The target is an anti-sigma factor antagonist from Micromonosporaceae.

Target sequence: MTDHSLTVTTRAVGERVAVLTVSGEIDRASREVLATAAADVLEQGRHRLVLDLTGLEFCDSSGLSLFVELHRRTLALAGGLRLGGARPLVATVILATSLDRLLRLHPTADAAVDAALRDD

Starting minibinder sequence: SEEEERLREIFELVRRTLVVLRRFFRAQGDEEMVQRITRILRESDDFDEDEIEEFLSEFDEIAREAKEVMERANQ

Predicted complex (target, then binder):
Amino acid sequence: MTDHSLTVTTRAVGERVAVLTVSGEIDRASREVLATAAADVLEQGRHRLVLDLTGLEFCDSSGLSLFVELHRRTLALAGGLRLGGARPLVATVILATSLDRLLRLHPTADAAVDAALRDD
Amino acid sequence: SEEEERLREIFELVRRTLVVLRRFFRAQGDEEMVQRITRILRESDDFDEDEIEEFLSEFDEIAREAKEVMERANQ
Repeated sequence: MTDHSLTVTTRAVGERVAVLTVSGEIDRASREVLATAAADVLEQGRHRLVLDLTGLEFCDSSGLSLFVELHRRTLALAGGLRLGGARPLVATVILATSLDRLLRLHPTADAAVDAALRDD
Repeated sequence: SEEEERLREIFELVRRTLVVLRRFFRAQGDEEMVQRITRILRESDDFDEDEIEEFLSEFDEIAREAKEVMERANQ
């Protein structure tokens, strides 16, 4: 691992949930990888997004901006955004915002998925 | 505008995050970083869009340094 790369894989859960598993670092150069993967699942009609942050090592302001954009897009489509499994540094960066529904942070990706399935 | 409202949302998010990072660096004993964060938070009260972009760039630098500190602590 010689640079700040980002890998995103997706999987469907039930009819309305997509889980995006994020590994590496989100910054200005790499955020497009996540943005494109998210746009693809939203276009397929899965509007309840869960970001599995278990493999995410770093997130800067461009990544936070993308999370805000995804929150807005999913709400506009009657869905929602949930985050799970953030490592300590990433959790520290995000936790200041967990007091509102924008960045709903769960202890694990599985908890976030369970919550996304129960949204209604 | 919608773009301006989005930039303002991120700005407020990052300001709250800097308060948390200040506590982190205070616990590390890094008084220079504590003063740096205090200064940029104080100066940010009335930033326009161009100033917000520079503020976000400074946040990104600080966040990267916090990552490096945490990585050293894990060694």

All structures and binding outcomes described here were predicted by computation, and none has been measured.

In the first round, the predicted outcome for L13R/L56R, compared with the starting design, was a large loss. In the binder, Leu13 on helix 1 had packed against the target's Leu64 and Thr97, and Leu56 on helix 3 against the target's Ser61. The variant had no reliable bound position. Burying a charged arginine is costly, which could explain trouble at either site.

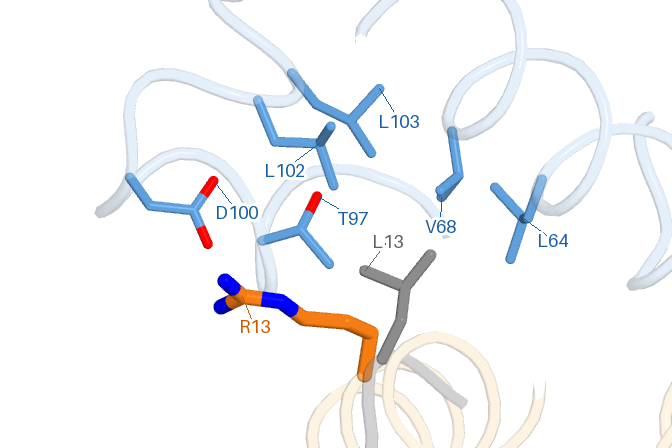
L13R laid onto the earlier design's pose near target Leu64, Thr97 and Asp100, with the old side chain gray, the new one orange and target residues blue. Here and below, any dashes link polar atoms that lie close in one sampled model; only those that persist from model to model count as bonds in the text.

Predicted binding with L56Q alone worsened sharply. The binder's Leu56 had rested on target Ser61, and with glutamine in its place no dependable complex emerged. Although serine is polar, this spot seemed to need a nonpolar partner, perhaps because leucine also supported the binder's own helix packing.

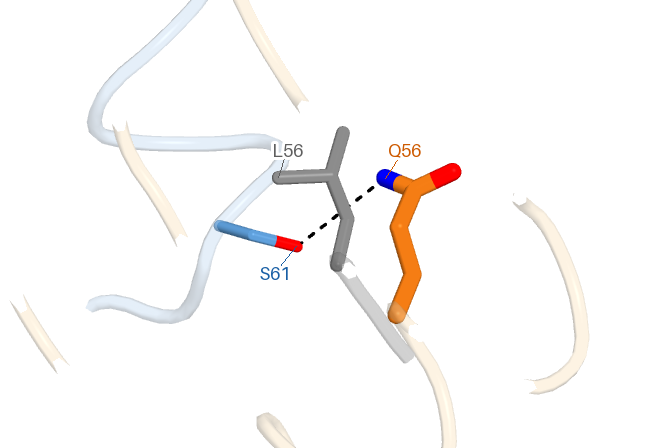
L56Q beside target Ser61.

Had the binder taken on R6W/A63W, the expected result would have been a severe loss of binding. Its Arg6 had lain against the like-charged target Arg72, and its Ala63 against target Phe58. The variant could not be placed with confidence. Tryptophan may have been too bulky for the space an alanine had occupied, though either mutation could have been responsible.

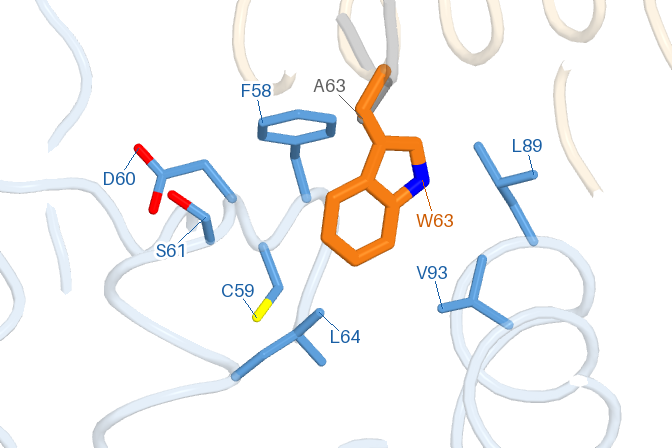
A63W near target Phe58, Asp60 and Leu89.

The next variant carried E9N/F59K, and its predicted affinity fell far below that of the running best. The binder's Glu9 had formed a salt bridge with target Arg72, while its Phe59 had packed on target Ser61 and Leu64. No convincing binding mode remained. Asparagine removed the bridging charge and lysine brought a charge to a nonpolar contact, both plausible sources of harm.

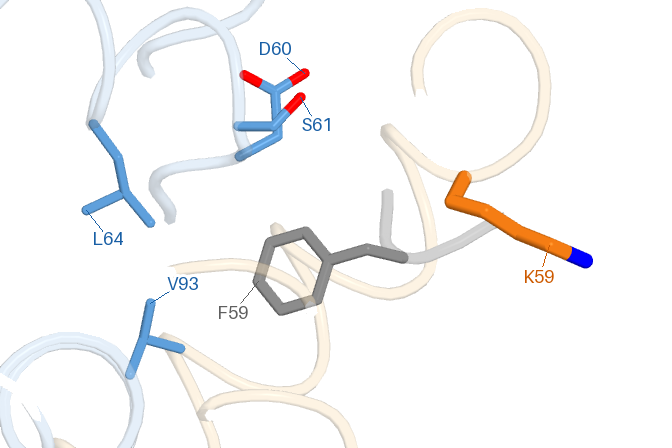
F59K laid onto the earlier design's pose near target Asp60, Ser61 and Leu64.

The L13Q/A63Y change was predicted to hurt binding badly. It put a polar amide where the binder had touched target Leu64 and Thr97, and a large ring where it had touched Phe58, leaving the arrangement of the complex uncertain. The result echoed the earlier polar mutation at 13 and aromatic mutation at 63, but again the two effects could not be separated.

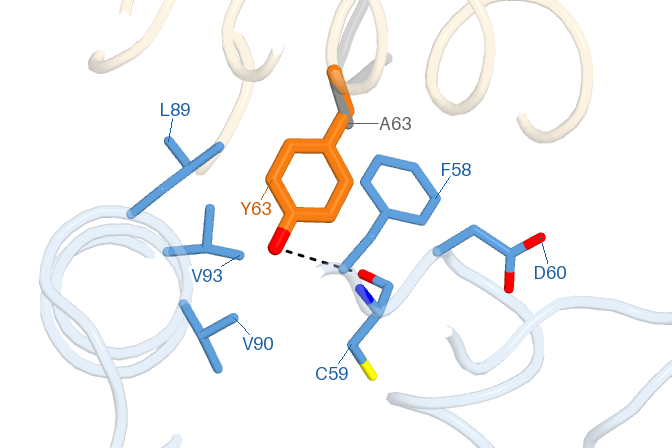
A63Y near target Phe58, Asp60 and Leu89.

With E9D/F59Y in place, the binder appeared in the prediction to roughly match the running best. The shorter Asp9 kept the salt bridge to target Arg72 and also touched target Leu102, while Tyr59 packed on target Ser61 and Leu64 as phenylalanine had. The binder's Glu5 also paired with Arg72, and its Arg6 no longer sat close to that charge. Preserving an acid and an aromatic ring apparently preserved their roles. The starting design was retained.

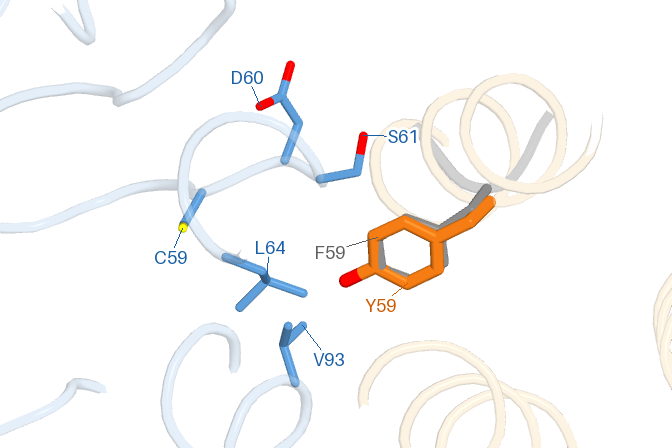
F59Y near target Ser61, Leu64 and Val93.

The computed outcome for I10R, set against the running best, was a heavy loss. Ile10, on the binder's first helix, had packed against Ser65 and Val68 on a target helix, and the arginine variant found no trustworthy fit. This single mutation suggested that the site suited a compact hydrophobic group and could not accommodate a long, charged one.

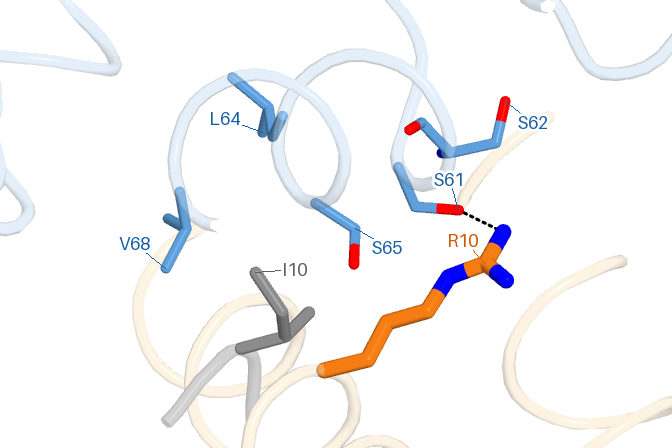
I10R near target Leu64, Ser65 and Val68.

Modelled binding with T17R/L21H deteriorated greatly. The binder's Thr17 had packed on target Val93 and hydrogen-bonded to its backbone, whereas its Leu21 had only grazed target Thr92. The variant lacked a well-defined bound structure. Crowding by arginine at the closer contact was a reasonable suspicion, but the histidine could not be excluded.

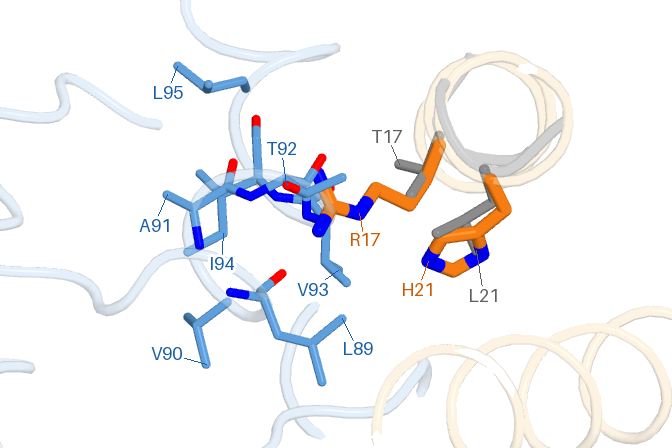
T17R/L21H laid onto the earlier design's pose near target Leu89, Thr92 and Val93.

Giving the binder A66Y produced a large predicted improvement in binding. Ala66, on helix 3, had scarcely reached target Leu89. Tyrosine packed against both Leu89 and Thr92 and formed a hydrogen bond with the threonine, while the binder's Phe59 gained a contact with target Asp60. The ring probably filled space that alanine had left empty. This variant became the running best.

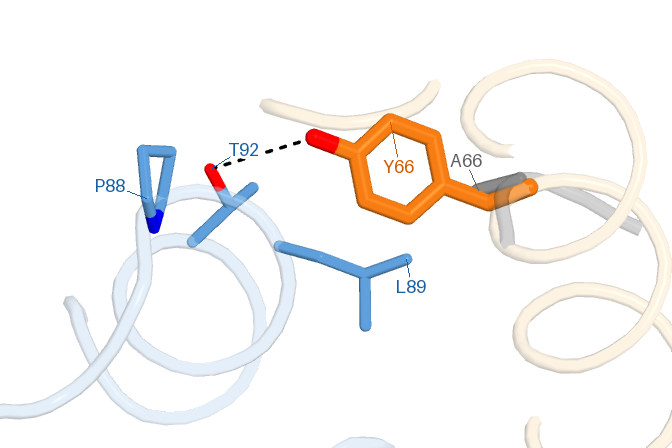
A66Y near target Pro88, Leu89 and Thr92.

For the R64S/Y66F variant, predicted affinity dropped steeply relative to the new running best. The binder's Arg64 had formed salt bridges with Glu25 and Asp27 in a target loop and had packed on target Phe58. Serine offered neither the charge nor the reach, and phenylalanine at 66 lacked the hydroxyl that had bonded to target Thr92. With both changes, no credible complex was obtained.

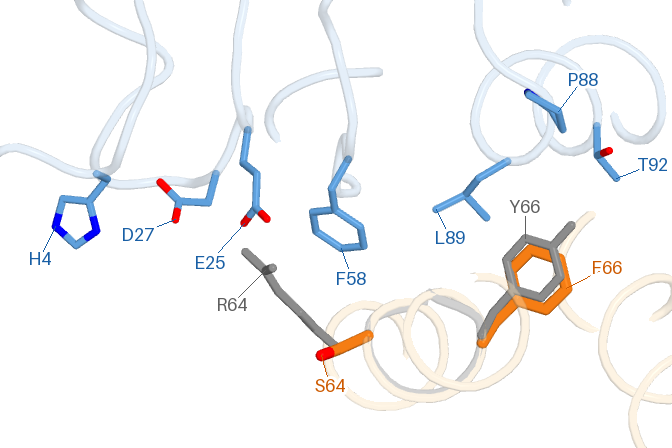
R64S/Y66F near target Glu25, Asp27, Phe58, Leu89 and Thr92.

The I62V change hurt predicted binding. Neither isoleucine nor valine at this helix 3 position made a lasting contact with the target. Elsewhere, the binder's Glu5 paired with target Arg72, its Arg6 moved from that arginine to bond with target Ser65, and its Leu13 gained contact with target Leu64. These seemingly favorable shifts did not explain the loss, which may have arisen from packing within the binder.

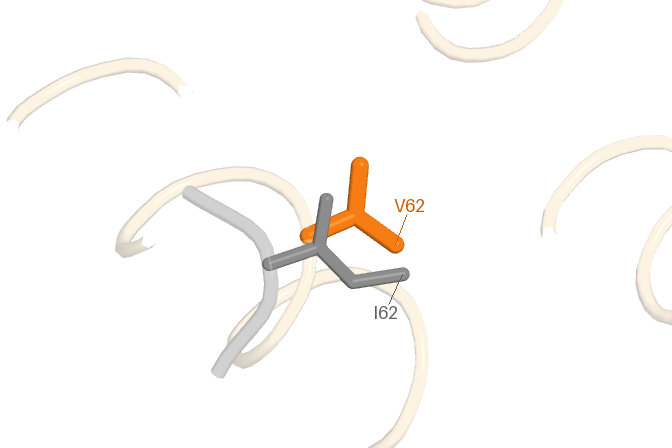
I62V, with no target residue close enough to be drawn.

Carrying F59Y alone, the binder was predicted to perform about as well as the running best. Tyr59 kept the contact with target Ser61 but gave up the one with target Asp60. The binder's Arg16 gained a hydrogen bond to the backbone of target Thr97, its Arg6 drew away from target Arg72, and its Tyr66 lost both packing and hydrogen bonding with target Thr92. Gains and losses seemed to cancel, and the mutation was not kept.

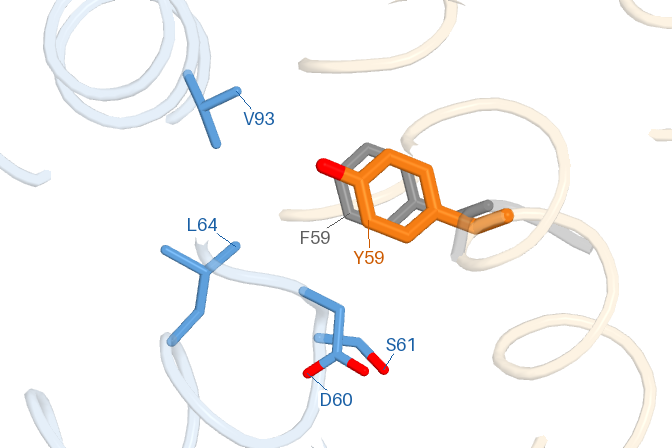
F59Y near target Asp60, Ser61 and Leu64.

The predicted outcome for R6Q, compared with the running best, was essentially a tie. Glutamine removed the binder's positive charge beside target Arg72 and formed hydrogen bonds with the side chain and backbone of target Ser65. The apparent repulsion had perhaps cost little, as can happen where water screens charges. Arg6 stayed.

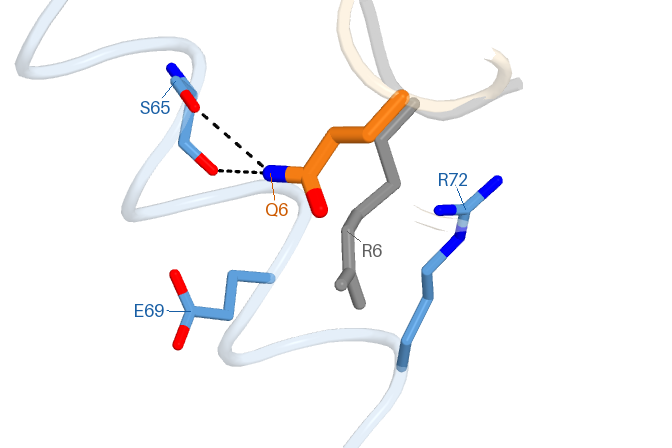
R6Q near target Ser65, Glu69 and Arg72.

Binding with A63P/K67I was computed to worsen markedly. The binder's Ala63 had touched target Phe58, and its Lys67 had bridged to target Glu25 while lying along Glu57, Phe58 and Leu89. The variant had no reliable docked position. Proline tends to disrupt a helix and isoleucine cannot form a salt bridge, so either could have undermined this part of helix 3.

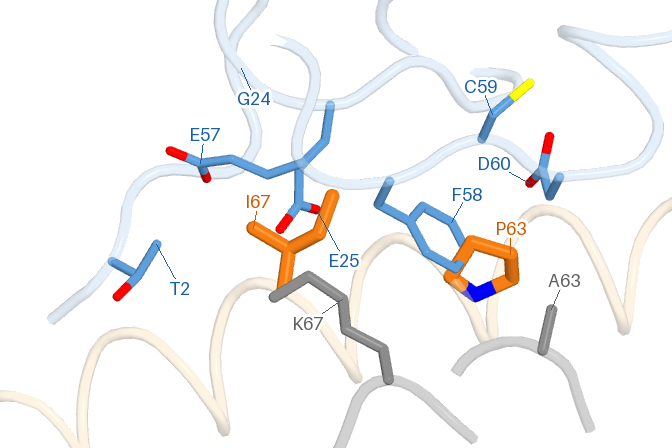
A63P/K67I laid onto the earlier design's pose near target Glu25, Glu57 and Phe58.

Had the binder adopted R6D/Y66T, a large loss of binding would have been expected. Asp6 turned the like-charge encounter with target Arg72 into a salt bridge, and the binder's Arg64 gained contact with target His4. However, Thr66 touched only target Leu89, losing Thr92, and the binder's Phe59 left target Asp60. Since tyrosine at 66 had helped so much by itself, removing its ring was the likelier cause, though this round did not isolate it.

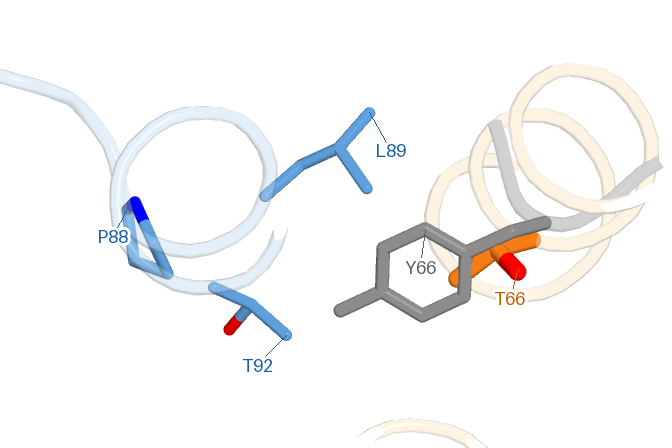
Y66T near target Pro88, Leu89 and Thr92.

The R64K variant had a predicted affinity far below that of the running best. Despite keeping the positive charge, the binder's Lys64 formed neither salt bridge with target Glu25 and Asp27 and only brushed target Phe58. The contact between binder Phe59 and target Asp60 also disappeared. Arginine's broad, flat guanidinium group probably engaged both acids in a way that the shorter lysine could not, which would also account for the earlier trouble with serine.

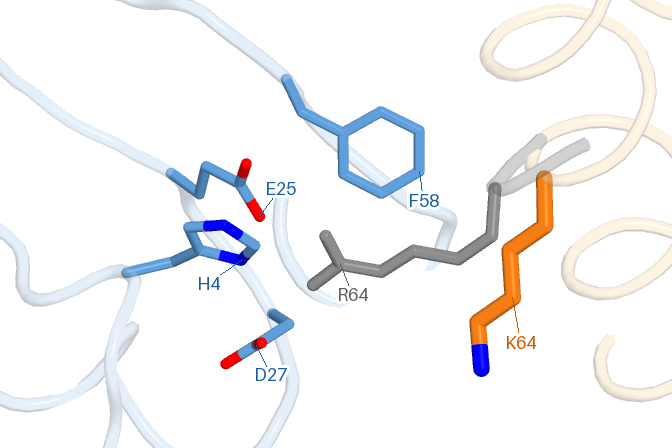
R64K near target Glu25, Asp27 and Phe58.

The T17V change helped predicted binding. Valine gave up threonine's hydrogen bond to the backbone of target Val93 but packed on both Val93 and Ala96, and the binder's Arg16 gained a bond to the backbone of target Thr97. A nonpolar group of similar size seemed to suit this patch better. The gain came even though binder Ile10 lost target Val68 and binder Tyr66 lost target Thr92, suggesting that the tyrosine's hydrogen bond was dispensable. T17V joined A66Y in the running best.

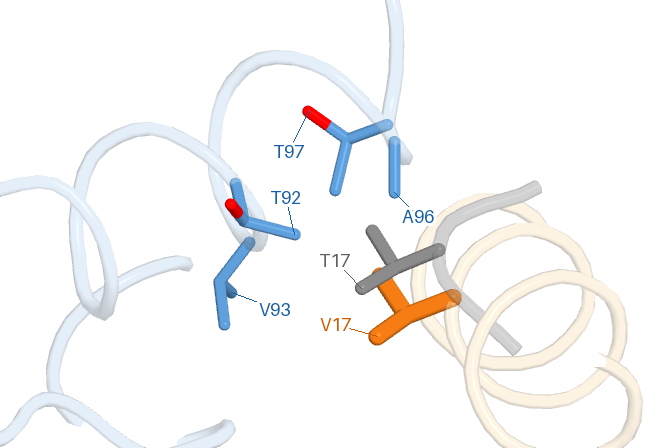
T17V near target Val93, Ala96 and Thr97.

With L13A/Q35A added, the binder was predicted to outbind the running best. Ala13 touched target Thr97 and Leu99, as leucine had in that design, while position 35 on helix 2 had no persistent target contact before or after. The binder's Ile10 regained target Val68, and its Arg16 packed on target Ser98. A smaller, still nonpolar residue at 13 may have let helix 1 settle closer, or Ala35 may have stabilized the binder. Both mutations were carried forward.

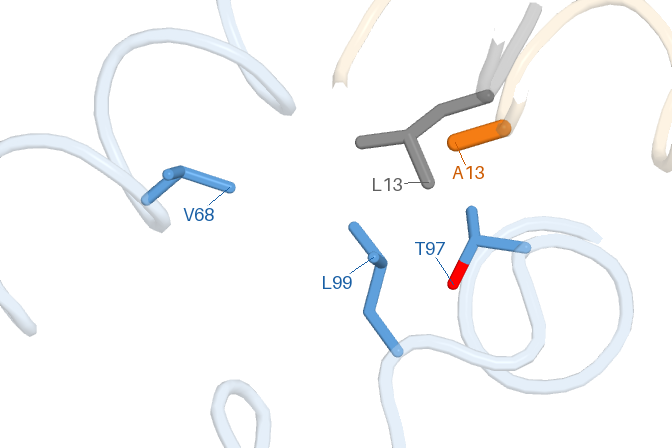
L13A near target Val68, Thr97 and Leu99.

The computed outcome for F59Y/A63L, relative to the running best, was a gain. The binder's Tyr59 kept target Ser61 but lost target Asp60, while its Leu63 retained target Phe58 and reached that same Asp60. Leucine plausibly filled the space without the bulk of tryptophan or tyrosine. F59Y had been neutral in an earlier background, which pointed toward Leu63, but A63L was never tried alone. Both were kept.

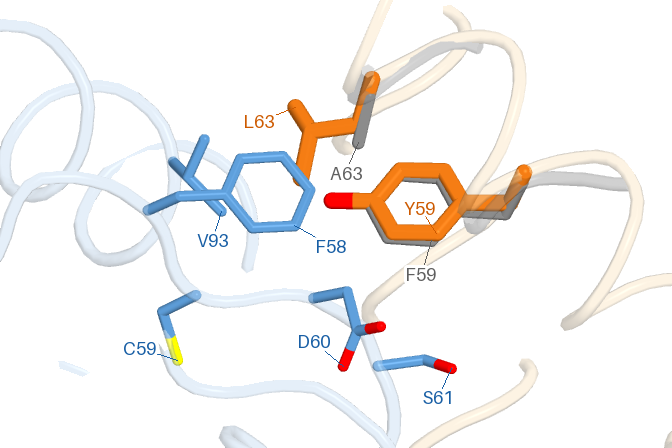
F59Y/A63L near target Phe58, Asp60 and Ser61.

The best design overall thus carried L13A/T17V/Q35A/F59Y/A63L/A66Y. It was predicted to bind far better than the starting design, with a confidently modelled interface.

Final sequence: SEEEERLREIFEAVRRVLVVLRRFFRAQGDEEMVARITRILRESDDFDEDEIEEFLSEYDEILREYKEVMERANQ

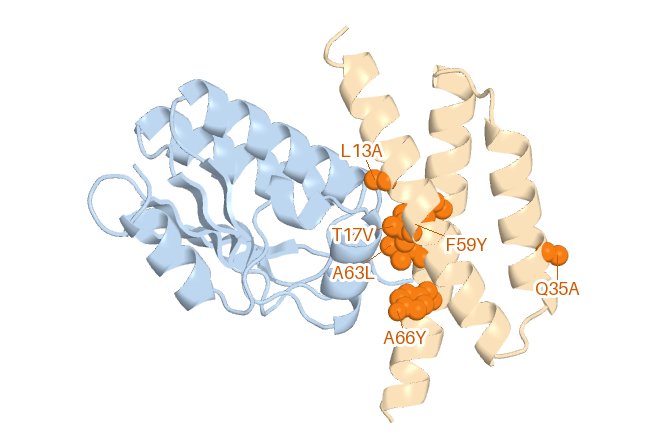
The whole final complex, with the target pale blue, the binder pale orange and the side chains that differ from the start shown as orange spheres.

For this target, the predictions favored a largely nonpolar face on binder helices 1 and 3, flanked by charged residues. On helix 1, that meant isoleucine at 10 against target Leu64, Ser65 and Val68, a nonpolar residue as small as alanine at 13 against Thr97 and Leu99, and valines at 17 and 20 against Ala96. Beside these, an acid at 9 paired with target Arg72, and the binder's Arg16 bonded to the backbone of target Thr97. Position 6 tolerated glutamine without benefit.

On helix 3, the predictions favored leucine at 56 and phenylalanine or tyrosine at 59 over target Ser61, which also took hydrogen bonds from the binder's Asp60. Leucine suited position 63 against target Phe58, at least alongside Tyr59, and tyrosine at 66 against target Leu89 gave the largest single gain. The target's acidic loop called specifically for arginine at 64 to engage Glu25 and Asp27, with the binder's Lys67 also pairing with Glu25.

The clearest things to avoid were arginine at 10, glutamine at 56, lysine at 64 and trimming the binder's Ile62 to valine. On the weaker evidence of paired mutations, the predictions also disfavored long polar or charged side chains at 13, 17 and 59, large aromatics or proline at 63, a small residue at 66, and removal of the charges at 9 and 67.